Changing a nanobody against a family 53 starch-binding module

The target is a starch/carbohydrate-binding module (Family 53) from Eubacteriales.

Target sequence: MNGGKYAQYGVYCNPEVVEKGKVVNLTYEGILAQHGADRVFACIGYGPNTRWTDVSFIEMRKVGPQKFESQFAVTSKGNLNVAFKDSAGHWDNNNGQNYVFASK

Starting nanobody, numbered sequentially along the chain: QVQLVESGGGLVQAGGSLRLSCAASGRSFNDYSMGWFRQAPGKEREFVAAIFVIGSFAYYADSVKGRFTISRDNAKNTVYLQMNSLKPEDTAVYYCAALDKNEQSILEEDYLYWGQGTQVTVSS

Modelled complex:
């Protein structure tokens, strides 16, 4: 199992190429989790990384000491854009680049 | 080719439980992800739950999450839907469907094989 596009940041999306109507498994073990966040939220949106559409927040399920997961259906066309937030308001947005997964 | 037959439907009081079974016949049951859909009178058929081969996980519609559990027994070529805390709005014909193992989809048009359905009626 190779690490994927953002493995060095602890962010995984399976499958890595998304498609409307398909379910993805998003995994987070990045900096918020490493620094002890007890709740992590994925902020997701679609389309150009500079202009997200269909924005929603998903509370992720804690599946290990520093690991969170969520499964969700892709609801819109376009690339999937992701940023993460903890309950204290800290963000992991990949230094403003976000985590971007290509779309079919 | 896979043939699917649902069973276990019936009349149940609100708050009750029911377990649906879907027996699959044909080759390569293990090569299919399995899903449940339902159709209430006058409504379009809607996704309920699926158990996906790739990734080995279950996925649920929001309306049933926490109440319904999908499982499969590959030795018996059977998929189950355990329905707890049933509500009148769960009243529908429930359909079992098979999906290519390489897909993870909630869209009914992606499912290849379908059962005939089993009626579930939840009275108040």
């Amino acid at each position: 199992m190779n690490g994927g596009k953002y493995a060095q940041y602890g962010v995984y999306c399976n499958p890595e190429v998304v498609e409307k109507g398909k379910v993805v498994n998003l995994t987070y073990e990045g900096i918020l989790a490493q620094h002890g966040a007890d709740r992590v939220f994925a902020c997701i949106g679609y389309g150009p990384n500079t202009r997200w559409t269909d924005v929603s927040f998903i509370e992720m399920r804690k599946v290990g000491p520093q690991k969170f997961e969520s499964q969700f259906a892709v609801t819109s066309k376009g690339n999937l854009n992701v940023a993460f937030k903890d309950s204290a308001g800290h963000w992991d947005n990949n230094n403003g680049q976000n985590y971007v997964f290509a779309s079919k | 080719q896979v043939q699917l037959v649902e069973s276990g439907g019936g009349l149940v009081q609100a708050g009750g439980s029911l377990r649906l079974s879907c027996a699959a016949s044909g080759r390569s049951f293990n090569d299919y992800s399995m899903g449940w859909f339902r159709q209430a009178p006058g409504k379009e058929r809607e996704f309920v739950a699926a158990i996906f081969v790739i990734g080995s996980f279950a996925y649920y519609a929001d309306s049933v999450k926490g109440r319904f559990t999908i499982s499969r027994d590959n030795a018996k070529n059977t998929v189950y839907l355990q329905m707890n805390s049933l509500k009148p709005e769960d009243t529908a014909v429930y359909y079992c469907a098979a999906l290519d193992k390489n897909e993870q989809s909630i869209l009914e048009e992606d499912y290849l094989y379908w059962g005939q359905g089993t009626q579930v009626t939840v009275s108040s």

Nothing here is measured in a lab: the structures and the effect of every change are computed predictions.

1. F52W/I106L is made on the starting nanobody, which is the reference until a better design replaces it. In CDR2, Phe52 rests on target Val23; in CDR3, Ile106 contacts target Gly21 and Ala73 and pairs its backbone with that of Gly21. The variant is predicted to bind more weakly than the reference. It has no reliable placement on the target. Tryptophan may be too bulky or leucine the wrong shape, but the two effects cannot be separated.

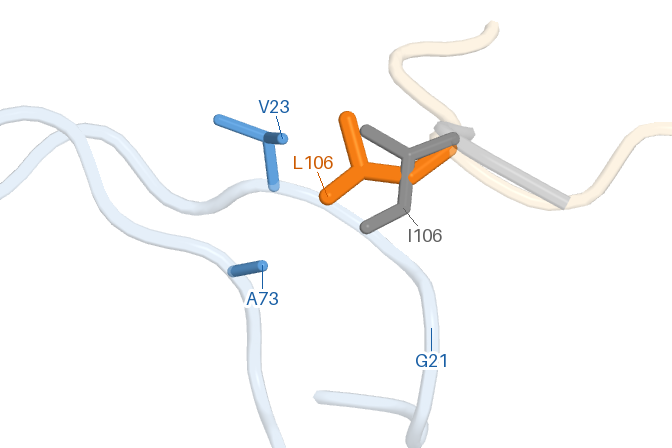
I106L near target Gly21, Val23 and Ala73, with the old side chain gray, the new one orange and target residues blue. Each close-up shows one of several predicted models, with close polar atoms joined by dashes; the text follows the consensus of the predictions, so the two can differ.

2. E103I/D110L replaces two CDR3 acids, Glu103 and Asp110, that both form salt bridges with target Lys22. The predicted consequence is weakened binding. No dependable bound structure emerges, plausibly because two hydrocarbon side chains leave the lysine without either of its charge partners.

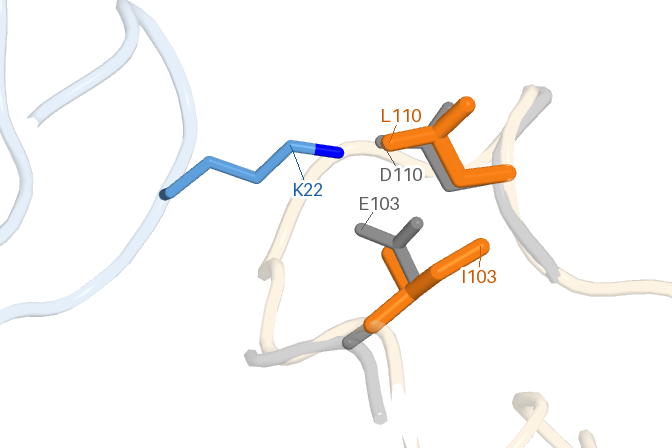
E103I/D110L laid onto the earlier design's pose, beside target Lys22.

3. S105D puts an acid in place of CDR3 Ser105, which only grazes target Gly21 and Lys22. The variant is expected to associate less readily than the reference. Its position on the target is uncertain. Although a lysine is nearby, the carboxylate may sit uncomfortably close to the backbone oxygen of Gly21.

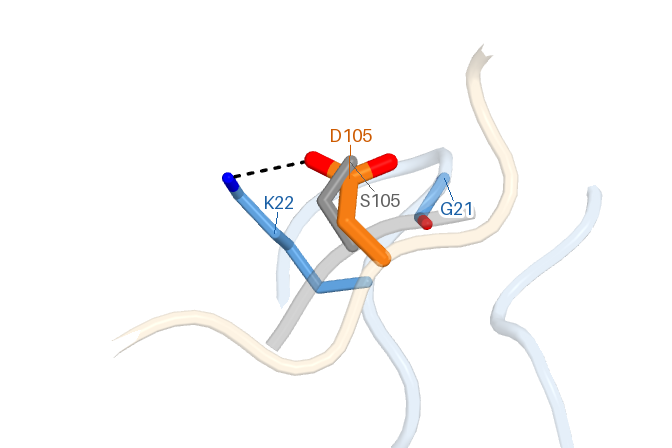
S105D beside target Gly21 and Lys22.

4. F57N/Y59R removes two CDR2 rings. Phe57 lies against target Val23 and Gln71, while Tyr59 covers those two plus Phe72 and Ala73 and hydrogen bonds to the Ala73 backbone. Compared with the reference, the pair produces looser predicted binding. The complex is poorly defined, which suggests that these polar replacements cannot supply the flat packing surface of one or both rings.

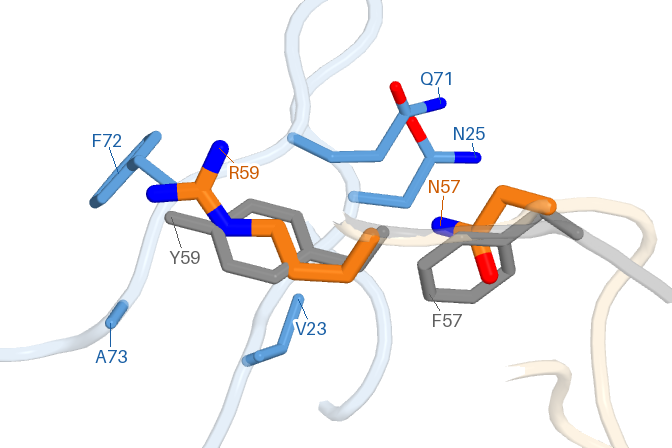
F57N/Y59R laid onto the earlier design's pose, with target Val23, Asn25, Gln71, Phe72 and Ala73.

5. D110L alone removes the salt bridge from binder Asp110 to target Lys22 and leaves Glu103 in place. With this change, binding is predicted to stay about the same. Leu110 makes no lasting contact, while binder Gln104 gains a hydrogen bond to the backbone of target Val23. Asp110 thus looks dispensable, and the loss in design 2 probably reflects E103I or the removal of both acids together. The reference keeps Asp110.

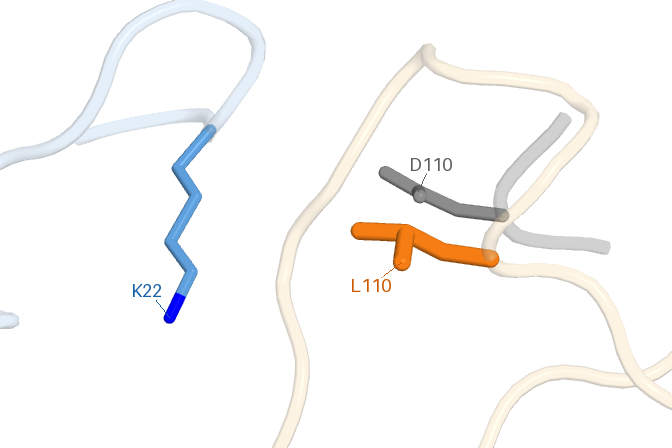
D110L beside target Lys22.

6. F52R/L107I changes binder Phe52, which sits on target Val23, and CDR3 Leu107, which sits on target Gly21. This variant is expected to show weaker binding than the reference. No clear binding arrangement is found. A charged arginine seems a poor partner for valine, though the altered branching at 107 could also contribute.

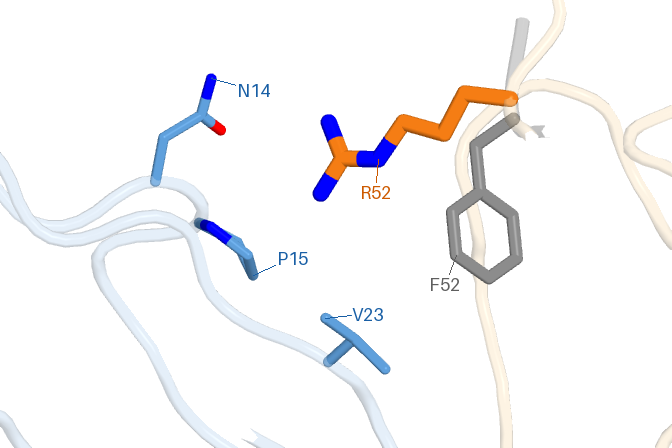
F52R near target Asn14, Pro15 and Val23.

7. Y59R is now made alone, replacing the tyrosine that spans target Val23, Gln71, Phe72 and Ala73. The computed consequence is weakened binding, and the nanobody has no well-defined seat on the target. This isolates position 59: a flexible, charged chain probably cannot reproduce a rigid ring that packs broadly while holding its hydroxyl to the Ala73 backbone.

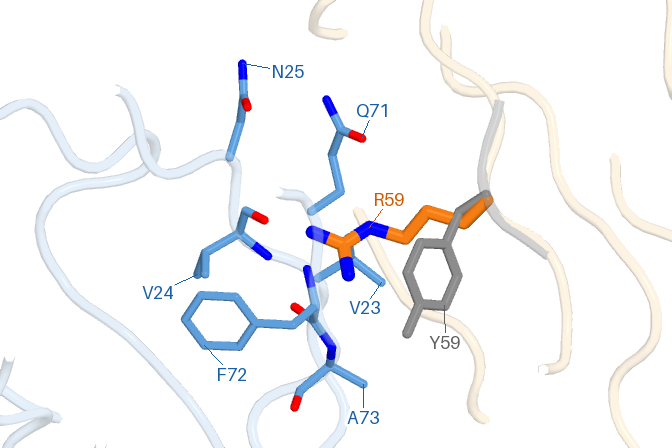
Y59R laid onto the earlier design's pose, with target Val23, Val24, Asn25, Gln71, Phe72 and Ala73.

8. F57Y/Q104S adds a hydroxyl to binder Phe57, which contacts target Val23 and Gln71, and shortens Gln104, whose backbone pairs with that of Val23. The variant is predicted to associate more readily and becomes the reference. Tyr57 keeps the ring's contacts. Ser104 keeps the backbone pairing, packs against Val23 and adds a hydrogen bond to its backbone. A small polar side chain may fit neatly beside this strand, but neither change is tested alone.

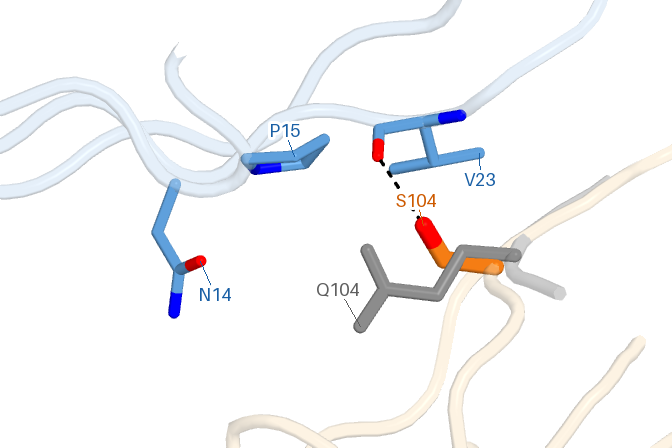
Q104S near target Asn14, Pro15 and Val23.

9. I54T/S56N alters CDR2, where Ile54 just brushes target Asn14 and Ser56 has no consistent partner. Compared with the reference, it produces tighter modelled binding, and both changes are carried forward. Neither new residue holds a contact with the target. Binder Ser105, in another loop, gains a hydrogen bond to the backbone of target Gly21, but the local contacts do not explain the improvement.

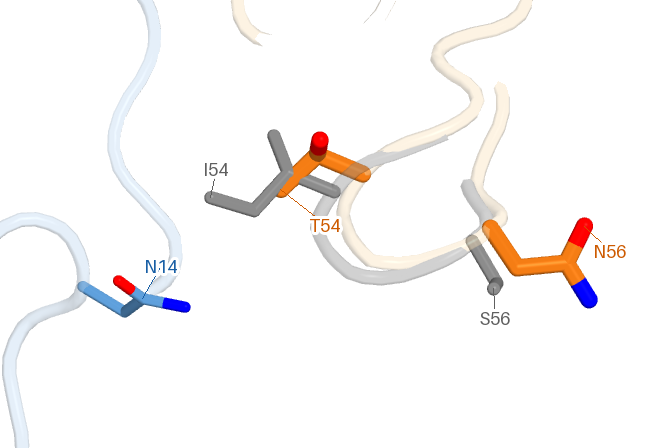
I54T/S56N near target Asn14.

10. L99I swaps CDR3 Leu99, which has no stable contact with the target, for its isomer. If it is introduced, binding is expected to stay about the same. Ile99 does not engage the target either, consistent with a conservative change away from the interface. The reference keeps Leu99.

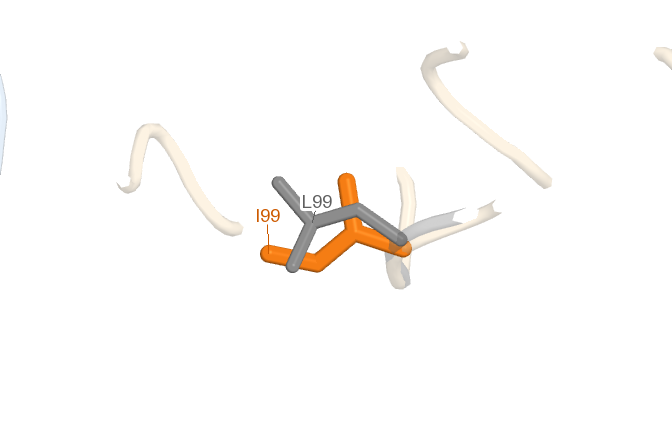
L99I, with no target residue close enough to be drawn.

11. I106Y puts a ring in place of binder Ile106, which lies against target Gly21 and shares a backbone hydrogen bond with it. The variant is predicted to bind far more weakly than the reference. It cannot be placed with confidence. Backbone pairing holds the chains close, so a tyrosine may be too large to fit without pushing them apart.

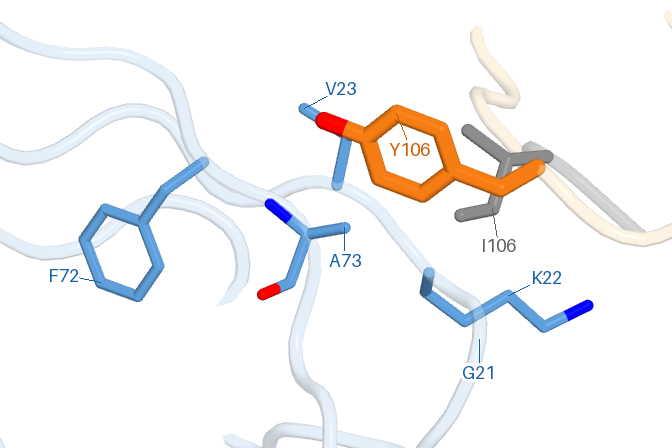
I106Y laid onto the earlier design's pose, with target Gly21, Lys22, Val23, Phe72 and Ala73.

12. Y57Q/L107I replaces binder Tyr57, on target Val23 and Gln71, and Leu107, on target Gly21. The predicted consequence is greatly weakened binding, with no trustworthy complex to inspect. Losing the ring's packing is a reasonable explanation, but L107I also appears in design 6 and cannot be assumed harmless.

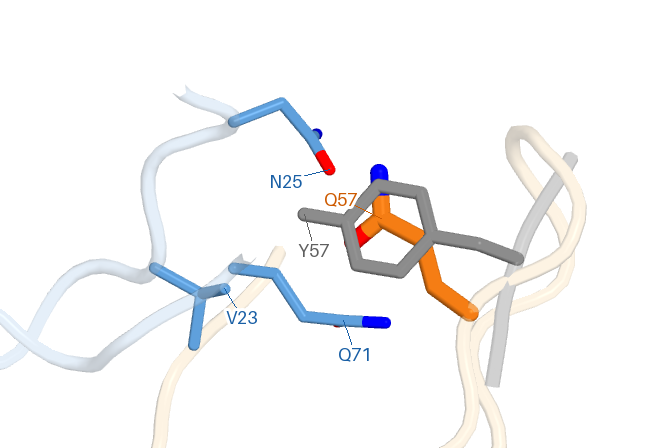
Y57Q near target Val23, Asn25 and Gln71.

13. G55D gives a side chain to CDR2 Gly55, which makes no regular contact with the target. The variant is computed to associate more readily and becomes the reference. Asp55 hydrogen bonds to target Asn14 and Asn25, although binder Ser105 loses its bond to target Gly21. Asparagine amides are good donors for a carboxylate, and this new polar attachment probably outweighs the loss.

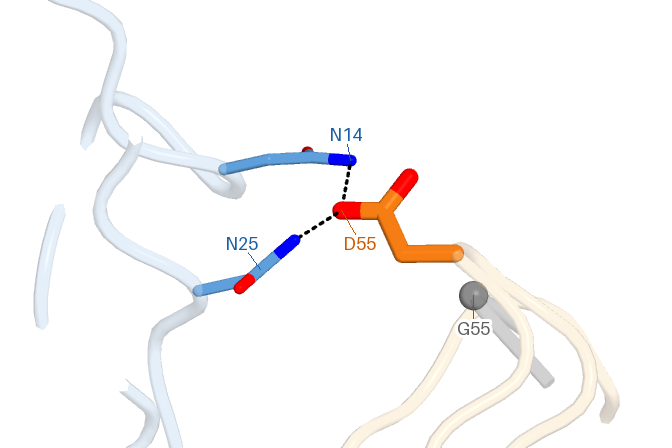
G55D with target Asn14 and Asn25.

14. L107S puts a small polar residue in place of binder Leu107, which covers target Gly21. Compared with the reference, it produces much looser predicted binding, and no settled binding mode remains. Glycine leaves the target backbone open for a larger nonpolar group to lie on, and serine is likely too short and polar for that job.

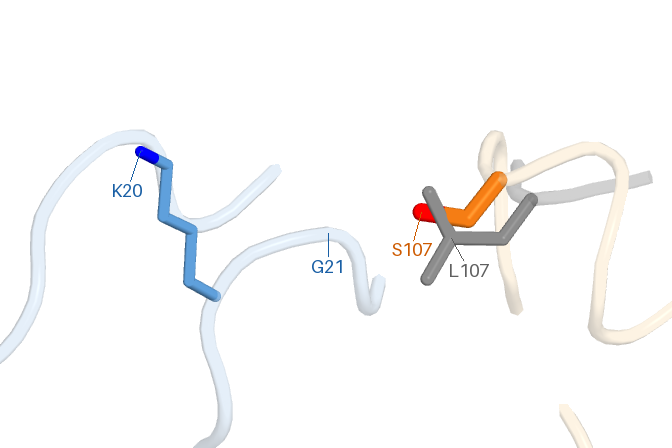
L107S near target Lys20 and Gly21.

15. L99I is made again, now on a reference containing Asp55, with Leu99 still lacking a steady target partner. With the change introduced here, binding is predicted to improve, and Ile99 is carried forward. It makes no lasting contact itself, but binder Asp55 now packs against target Asn14 and binder Ser105 regains its bond to the backbone of target Gly21. An indirect effect on loop shape is possible. The contrast with design 10 suggests that a change can depend on its background.

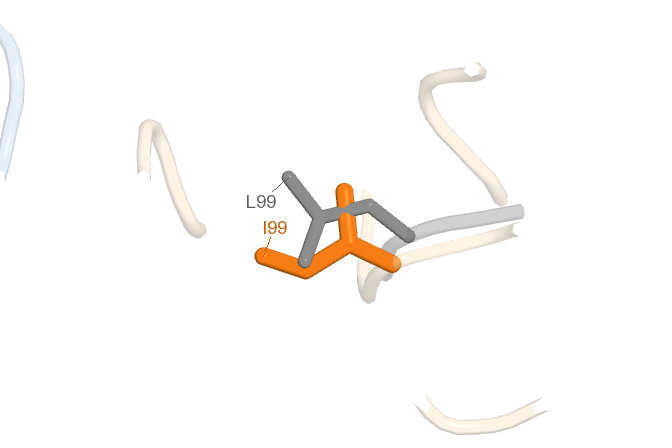
L99I, again with no target residue near enough to be drawn.

16. Y57Q/S104L changes binder Tyr57, now touching target Val23, Asn25 and Gln71, and Ser104, which packs against Val23 and hydrogen bonds to its backbone. The variant is predicted to show far weaker binding than the reference. Its contacts cannot be read reliably. Glutamine gives up the ring, and leucine trades a hydroxyl for bulk, so either could disturb the fit around Val23.

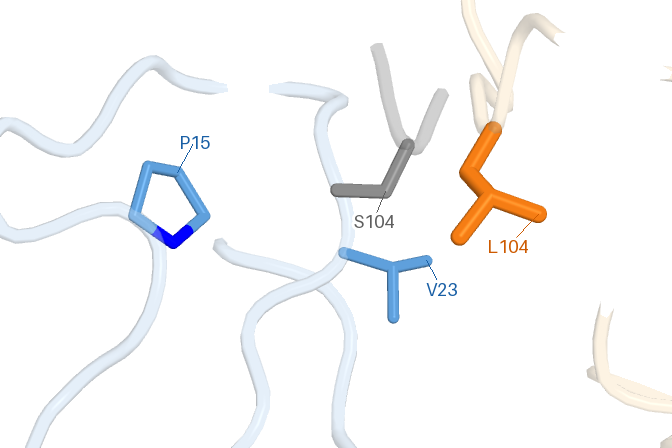
S104L near target Pro15 and Val23.

17. Y57W/S105G enlarges the binder ring on target Val23, Asn25 and Gln71 and removes the serine that bonds to the backbone of target Gly21. The expected consequence is greatly weakened binding. Trp57 keeps those contacts and adds target Val24, while Gly105 only skims target Lys22. However, binder Asp55 loses its hold on Asn25, and binder Tyr59 loses its hydrogen bond to target Ala73. The larger ring may displace its neighbours, or glycine may loosen CDR3.

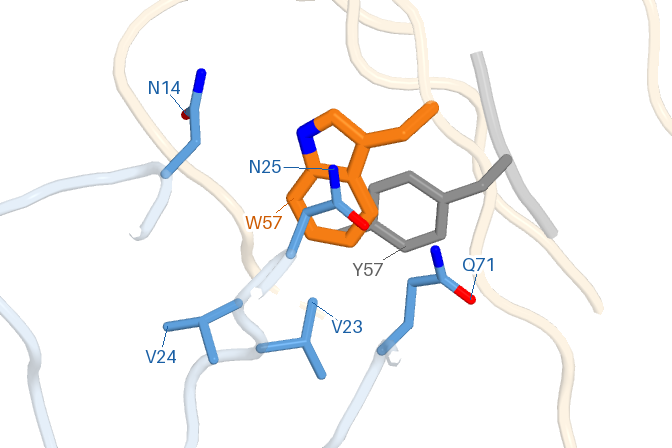
Y57W with target Asn14, Val23, Val24, Asn25 and Gln71.

18. Y57S keeps a hydroxyl but removes the binder ring that lies across target Val23, Asn25 and Gln71. The variant is predicted to associate far less readily than the reference. Ser57 hydrogen bonds to Gln71 and binder Ile106 picks up target Ala73, but binder Asp55 loses its hydrogen bond to target Asn14 and its packing on both asparagines. The ring therefore seems both to cover the target and to support the neighbouring contacts.

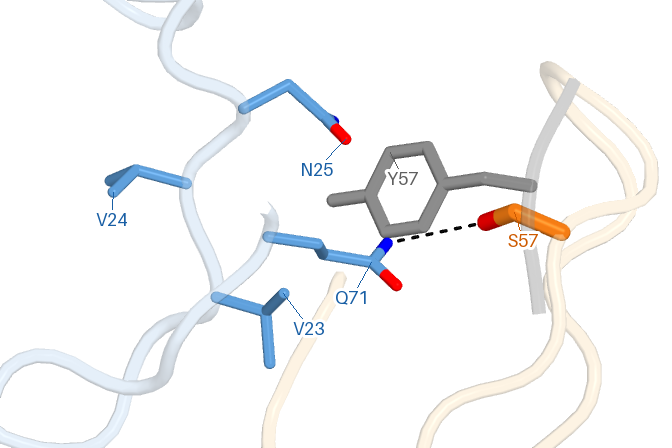
Y57S with target Val23, Val24, Asn25 and Gln71.

The best overall is design 15, which carries I54T/G55D/S56N/F57Y/L99I/Q104S. Its predicted binding is far better than that of the starting nanobody, although confidence in the modelled interface is only moderate.

Final sequence: QVQLVESGGGLVQAGGSLRLSCAASGRSFNDYSMGWFRQAPGKEREFVAAIFVTDNYAYYADSVKGRFTISRDNAKNTVYLQMNSLKPEDTAVYYCAAIDKNESSILEEDYLYWGQGTQVTVSS

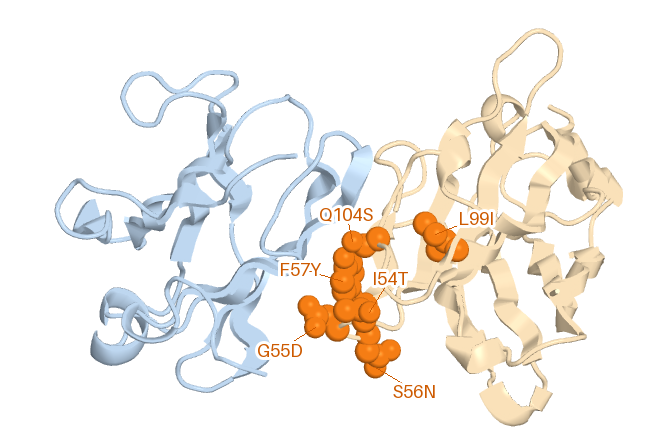
The final complex, with the target pale blue, the binder pale orange and side chains that differ from the start as orange spheres.

The predictions favor a binder that surrounds the target strand from Gly21 to Asn25 and reaches across to Gln71, Phe72 and Ala73. In CDR2, that means aromatic side chains around target Val23: Phe52, phenylalanine or tyrosine at 57, and Tyr59, with single changes supporting the rings at 57 and 59. Beside them, an aspartate at 55 suits target Asn14 and Asn25.

In CDR3, they favor backbone pairing through positions 104 and 106, small serines at 104 and 105, and aliphatic Ile106 and Leu107 over target Gly21. An acid facing target Lys22 looks worth keeping, though Asp110 appears optional while Glu103 is present. Positions without direct contacts, such as 99, can also help in a suitable background.

On the binder, the predictions argue against serine at 57 or 107, arginine at 59, aspartate at 105, tyrosine at 106 and removing both acids. Tryptophan at 52 or 57, arginine at 52, amides at 57 and leucine at 104 also look unfavorable, but that evidence comes only from paired changes.